The target is a HicA family toxin from a type II toxin-antitoxin system in Pseudomonadota.

Target sequence: MLQRVFTTPTSASIAFSEIEALLAALGAEVSEREGSRMKFMLRGEEWHAHRPHPGKAAKKYQVEQVRELLNRLEIHP

Starting minibinder: MDLEEYIEKNKDKFSKEQLEALENEFEYFQDVVEDPEIHKQALKTNPGELEKYSKEELEVFAKVIEKLNPKAGKIFRELIKRLQ

All structures and effects on binding described here are computer predictions, not laboratory measurements.

## D31G and E37D

Introduced into the starting design, D31G and E37D produced a large loss in predicted binding. Binder D31, in helix 2, had formed a salt bridge with target K59 while hydrogen bonding to and packing against target Y61. Binder E37, in helix 3, had rested against target R33 and H48.

The variant had no reliable docking position. Glycine removes the side chain and tends to destabilize helices, while aspartate shortens the reach of glutamate, so either replacement could have contributed.

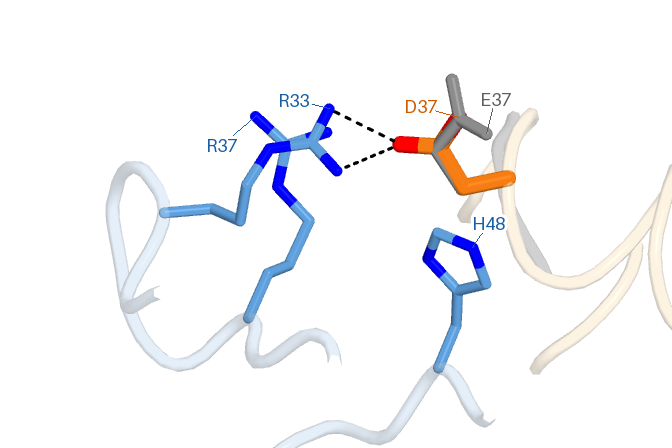
E37D near target R33, R37 and H48, with the old side chain gray, the new one orange and target residues blue. These views use one predicted model apiece and draw its polar contacts as dashes; only those that persist from model to model count as bonds in the text.

## N24D and D35P

The variant carrying N24D and D35P was predicted to be a far weaker binder, with no dependable placement on the target. N24, in helix 2, had packed against target K60 and Y61 and hydrogen bonded to E64 and the Y61 backbone. The binder's loop residue D35 had paired with target R33 and hydrogen bonded to H50.

Aspartate lacks asparagine's hydrogen bond donor and would put negative charge beside E64. Proline can make neither of D35's polar interactions.

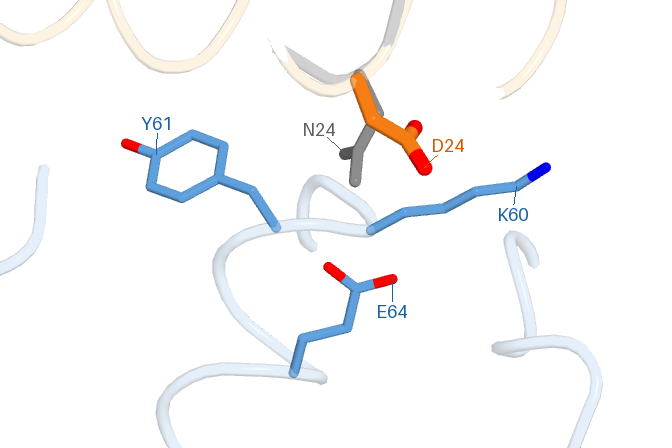
N24D, overlaid on the earlier pose, with target K60, Y61 and E64.

## D31S and E37K

Binding was modelled for D31S with E37K, which hurt it badly and left the complex uncertain. Serine can hydrogen bond but cannot replace D31's salt bridge to target K59. Lysine at binder position 37 would bring positive charge toward target R33. Both are plausible costs, though their shares are unknown.

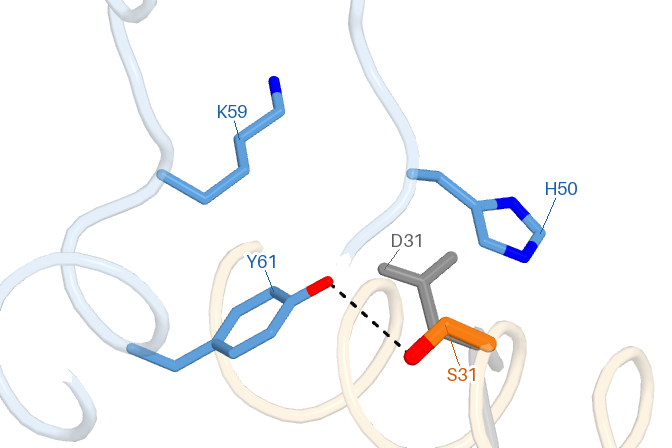
D31S with target H50, K59 and Y61.

## E27L, D35K and E49V

Together, E27L, D35K and E49V caused a steep drop in predicted binding, and no convincing complex emerged. Binder E27, in helix 2, had only grazed target K59 and Y61, and the binder's loop residue E49 had no consistent contact. Suspicion therefore falls mainly on D35K, which would turn an attraction to target R33 into a repulsion.

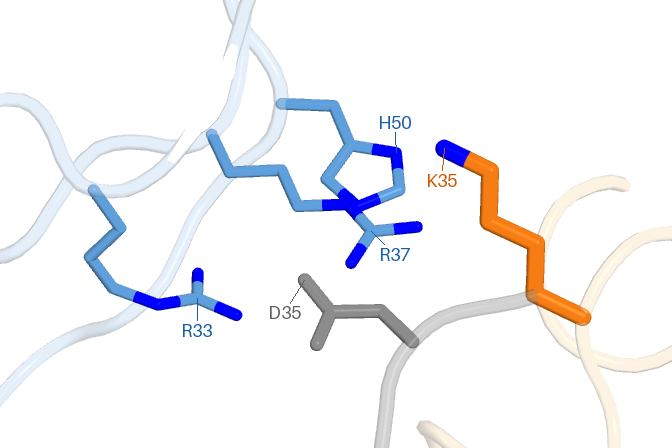
D35K, superimposed on the earlier pose, with target R33, R37 and H50.

## Y28K, V33S and I38L

With Y28K, V33S and I38L, the design became a stronger predicted binder. In helix 2, K28 still packed against target Y61 but gave up the tyrosine's hydrogen bond to Q65, and position 33 made no regular contact before or after. In helix 3, L38 kept isoleucine's packing against target H48 and H50, though not A49.

Nearby, binder D35 switched its salt bridge from target R33 to R37. Binder E34 lost its backbone hydrogen bond to R37, and binder E37 no longer packed against target R33. These shifts do not clearly explain the gain. All three replacements were carried forward into the working design.

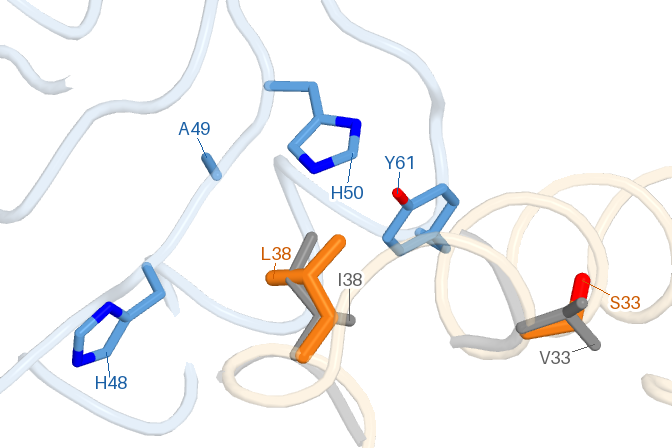
I38L and V33S with target H48, A49, H50 and Y61.

## N24D and Q41E

Binding was evaluated for N24D with Q41E, which sharply weakened it in the prediction and gave no trustworthy arrangement. Q41, in helix 3, had packed against target H48 and hydrogen bonded to its backbone. Each replacement turned a neutral amide into an acid of nearly the same shape, suggesting that charge or hydrogen bond donation matters at one or both sites.

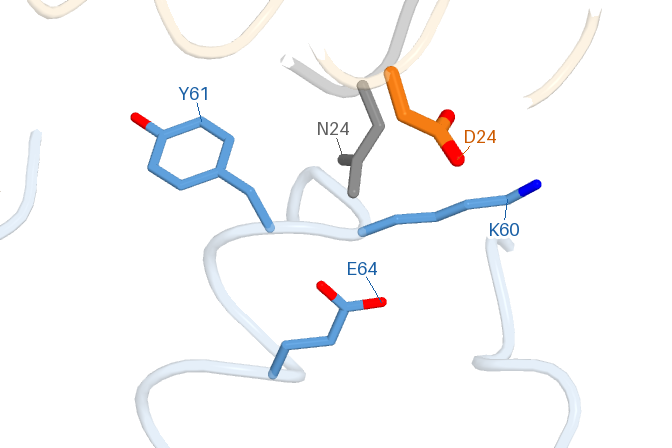
N24D beside target K60, Y61 and E64.

## N24Q and K28L

Introduced into the working design, N24Q and K28L produced a large predicted loss, with the binder's position unresolved. Glutamine keeps the amide but adds a carbon, which may misalign the hydrogen bonds to target Y61 and E64. Leucine at 28 replaces the long, flexible lysine that lay against Y61 with a branched, uncharged group, another possible misfit.

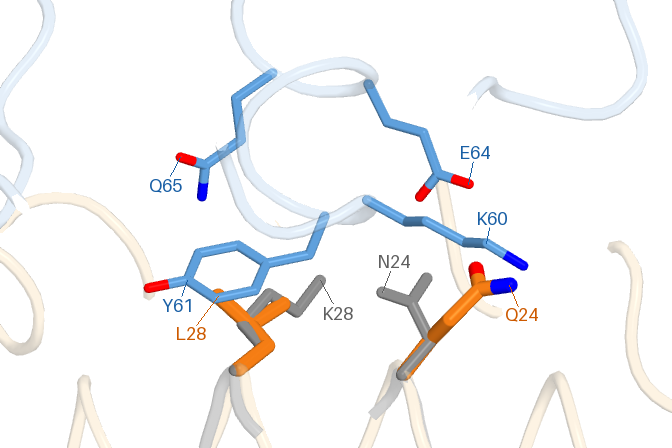
N24Q and K28L, laid over the earlier pose, with target K60, Y61, E64 and Q65.

## Q41L and E49N

As a variant of the working design, Q41L with E49N was a weaker predicted binder. L41 packed against target W47, giving up both the packing and the backbone hydrogen bond with H48. Binder E49 had pressed against the similarly charged target E68, which N49 only brushed. Binder E34 regained its backbone hydrogen bond to target R37.

Removing a repulsion would ordinarily help, so the lost H48 interactions are the likelier cause.

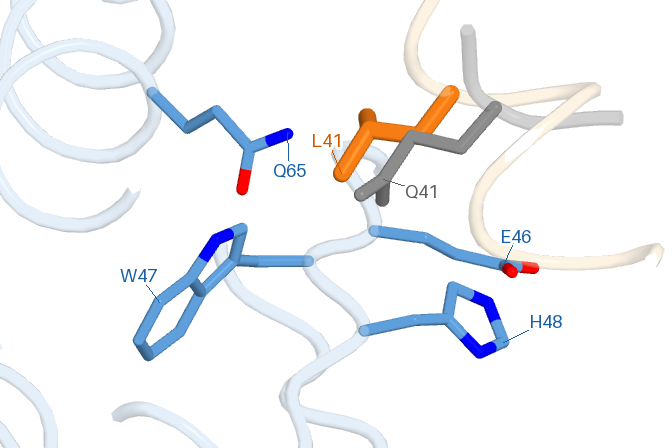
Q41L with target E46, W47, H48 and Q65.

## K28Y and Q41L

Pairing K28Y with Q41L hurt predicted binding severely, and the variant could not be placed with confidence. Leucine again removed the amide that had bonded to target H48. Tyrosine at 28 had contacted target Y61 and Q65 in the starting design, but restoring it did not compensate. The steeper fall than in the previous variant could reflect the tyrosine, the retained binder E49, or both.

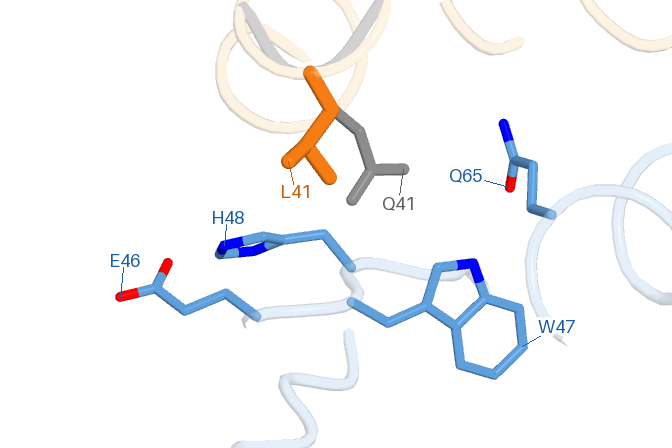
Q41L, overlaid on the earlier pose, with target E46, W47, H48 and Q65.

## L38I and Q41F

The combination of L38I and Q41F produced a large loss in computed binding and no credible pose. Both original residues had packed against target H48, and L38 also against H50. Isoleucine had fitted here in the starting design, so phenylalanine is the stronger suspect: it is bulky and cannot reproduce glutamine's hydrogen bond.

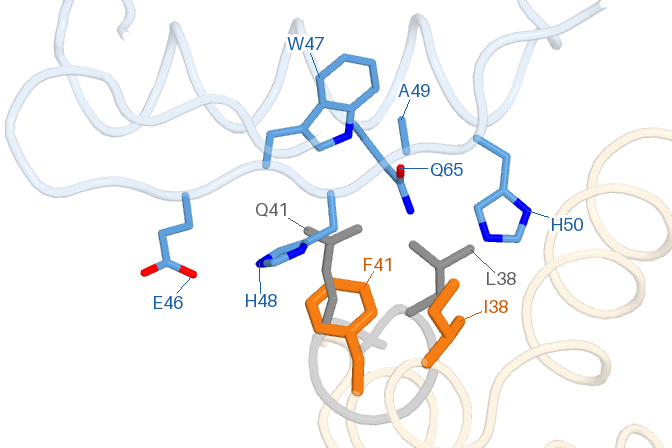
Q41F and L38I, superimposed on the earlier pose, with target E46, W47, H48, A49, H50 and Q65.

## E23K and E25Q

The variant with E23K and E25Q was predicted to bind more strongly. Neither helix 2 position touched the target consistently before or after, so contacts do not account for the result. Reducing the binder's negative charge may have affected its helix or its longer-range electrostatics. Both replacements joined the working design.

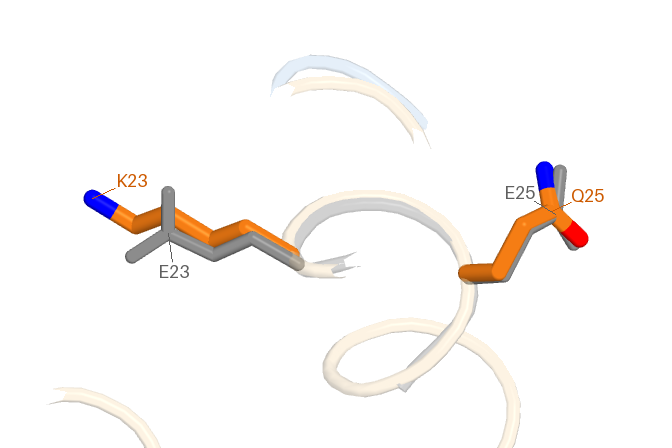
E23K and E25Q, with no target residue close enough to draw.

## E4K and A42V

Binding was modelled for E4K with A42V, which neither helped nor hurt appreciably. These positions, in helices 1 and 3, made no lasting target contact in either form, although binder E49 now lay near the like charge of target E68. Making the binder less negative was evidently not enough here, and neither replacement was kept.

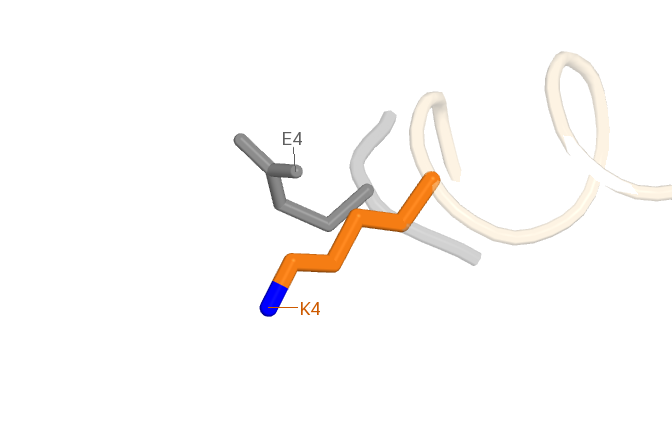
E4K, with no target residue near enough to show.

## E20M and N24R

Added to the working design, E20M and N24R produced a large drop in predicted binding. M20, in helix 2, lost glutamate's faint contact with target K60. R24 formed a salt bridge with target E64 and packed against it and K60, but placed its positive charge close to that lysine. Asparagine's hydrogen bonds and its packing against Y61 disappeared. The new salt bridge was apparently a poor trade for a small, well-fitted amide.

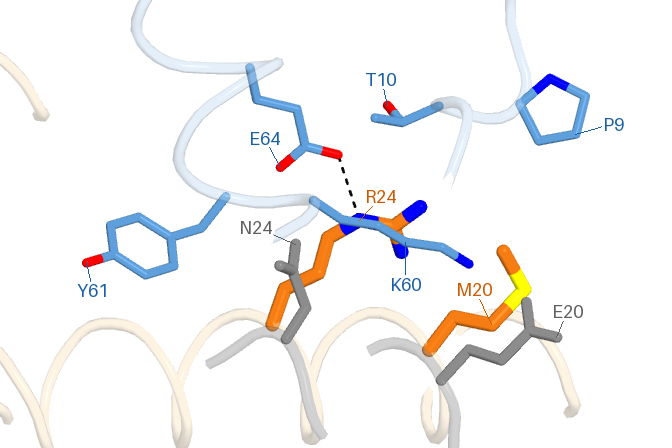
N24R and E20M with target P9, T10, K60, Y61 and E64.

## N46F and E49G

As a variant of the working design, N46F with E49G was a stronger predicted binder. Binder loop position 46 made no persistent contact as either residue. E49 had been sitting near the target's acidic E64, whereas G49 only skimmed E68. Relief of charge repulsion is a reasonable explanation, although phenylalanine or glycine might also have changed the loop's shape. Both replacements were kept.

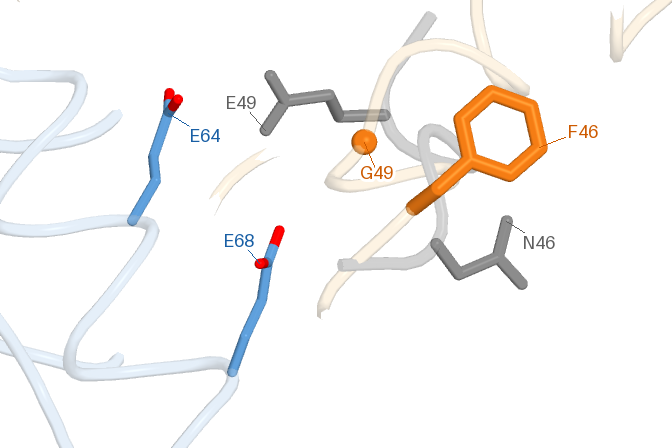
E49G and N46F with target E64 and E68.

## E27W and Q41S

Binding was evaluated for E27W with Q41S, which greatly reduced it in the prediction and left the docking unsettled. Binder E27 had by now come to pack against target Y61, and tryptophan may be too large for that spot. Serine is polar but probably too short to reach the target H48 backbone as Q41 did.

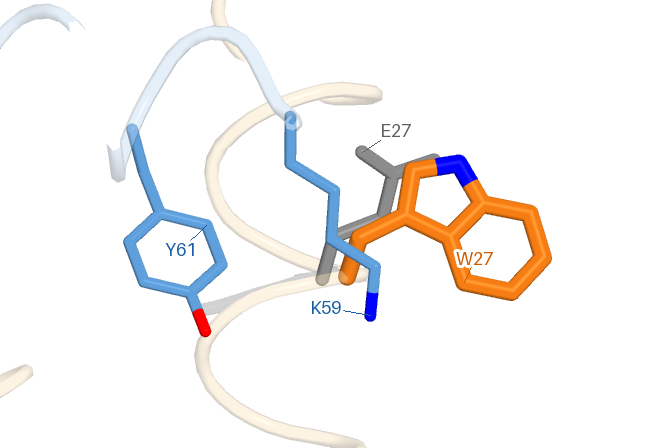
E27W, laid over the earlier pose, with target K59 and Y61.

## K28L and L38H

Introduced together, K28L and L38H caused a large predicted loss, with no well-defined complex. Leucine again displaced the lysine lying against target Y61, while histidine put a polar ring where L38 had packed against target H48 and H50. Either could have disturbed the fit.

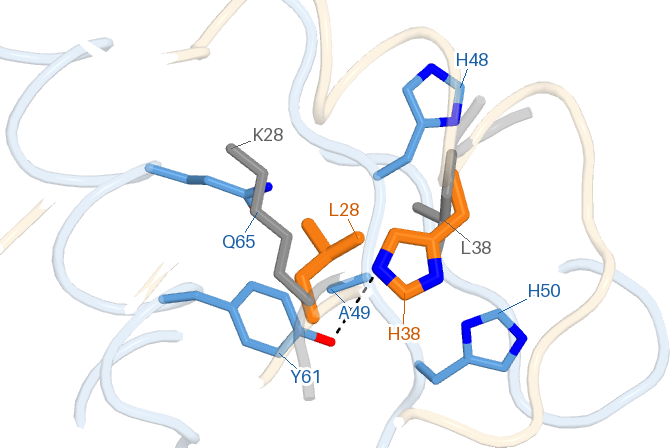
L38H and K28L with target H48, A49, H50, Y61 and Q65.

## What the predictions favor

The best design overall carried E23K, E25Q, Y28K, V33S, I38L, N46F and E49G. It was predicted to bind far better than the starting design, with a confidently modelled interface.

Final sequence: MDLEEYIEKNKDKFSKEQLEALKNQFEKFQDVSEDPELHKQALKTFPGGLEKYSKEELEVFAKVIEKLNPKAGKIFRELIKRLQ

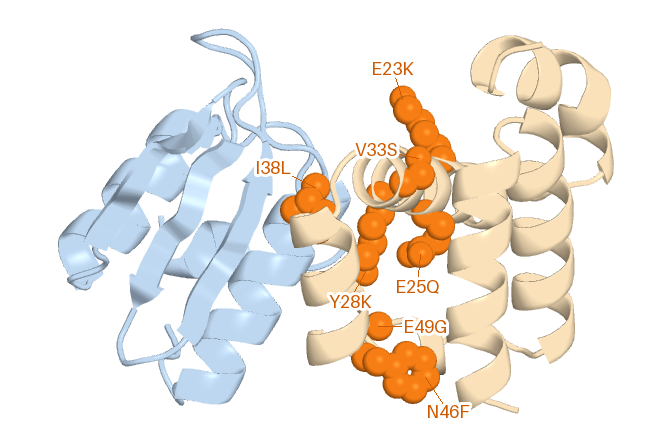
The final complex, with the target pale blue, the binder pale orange and side chains that differ from the start as orange spheres.

The predictions favor a binder that surrounds target Y61 with helix 2. Binder N24 supplies a short, neutral amide for the Y61 backbone and E64, E27 and K28 supply flexible side chains for packing, and D31 supplies an acid that bonds to both Y61 and K59.

At the target's strands, they favor an acid at binder position 35 for target R37 and H50, an aliphatic residue such as leucine at 38 against H48 and H50, and glutamine at 41 for the H48 backbone. Binder position 49 appears best left without negative charge near target E64 and E68.

They disfavor charging or lengthening N24, removing the acids at 31 and 35, and trading Q41 for a hydrophobic, acidic or shorter side chain. Variants with leucine at 28, tryptophan at 27 or histidine at 38 also fared poorly. Because replacements always came in groups, these preferences are inferences, best supported at positions 24 and 41, where several different substitutions all accompanied weaker predicted binding.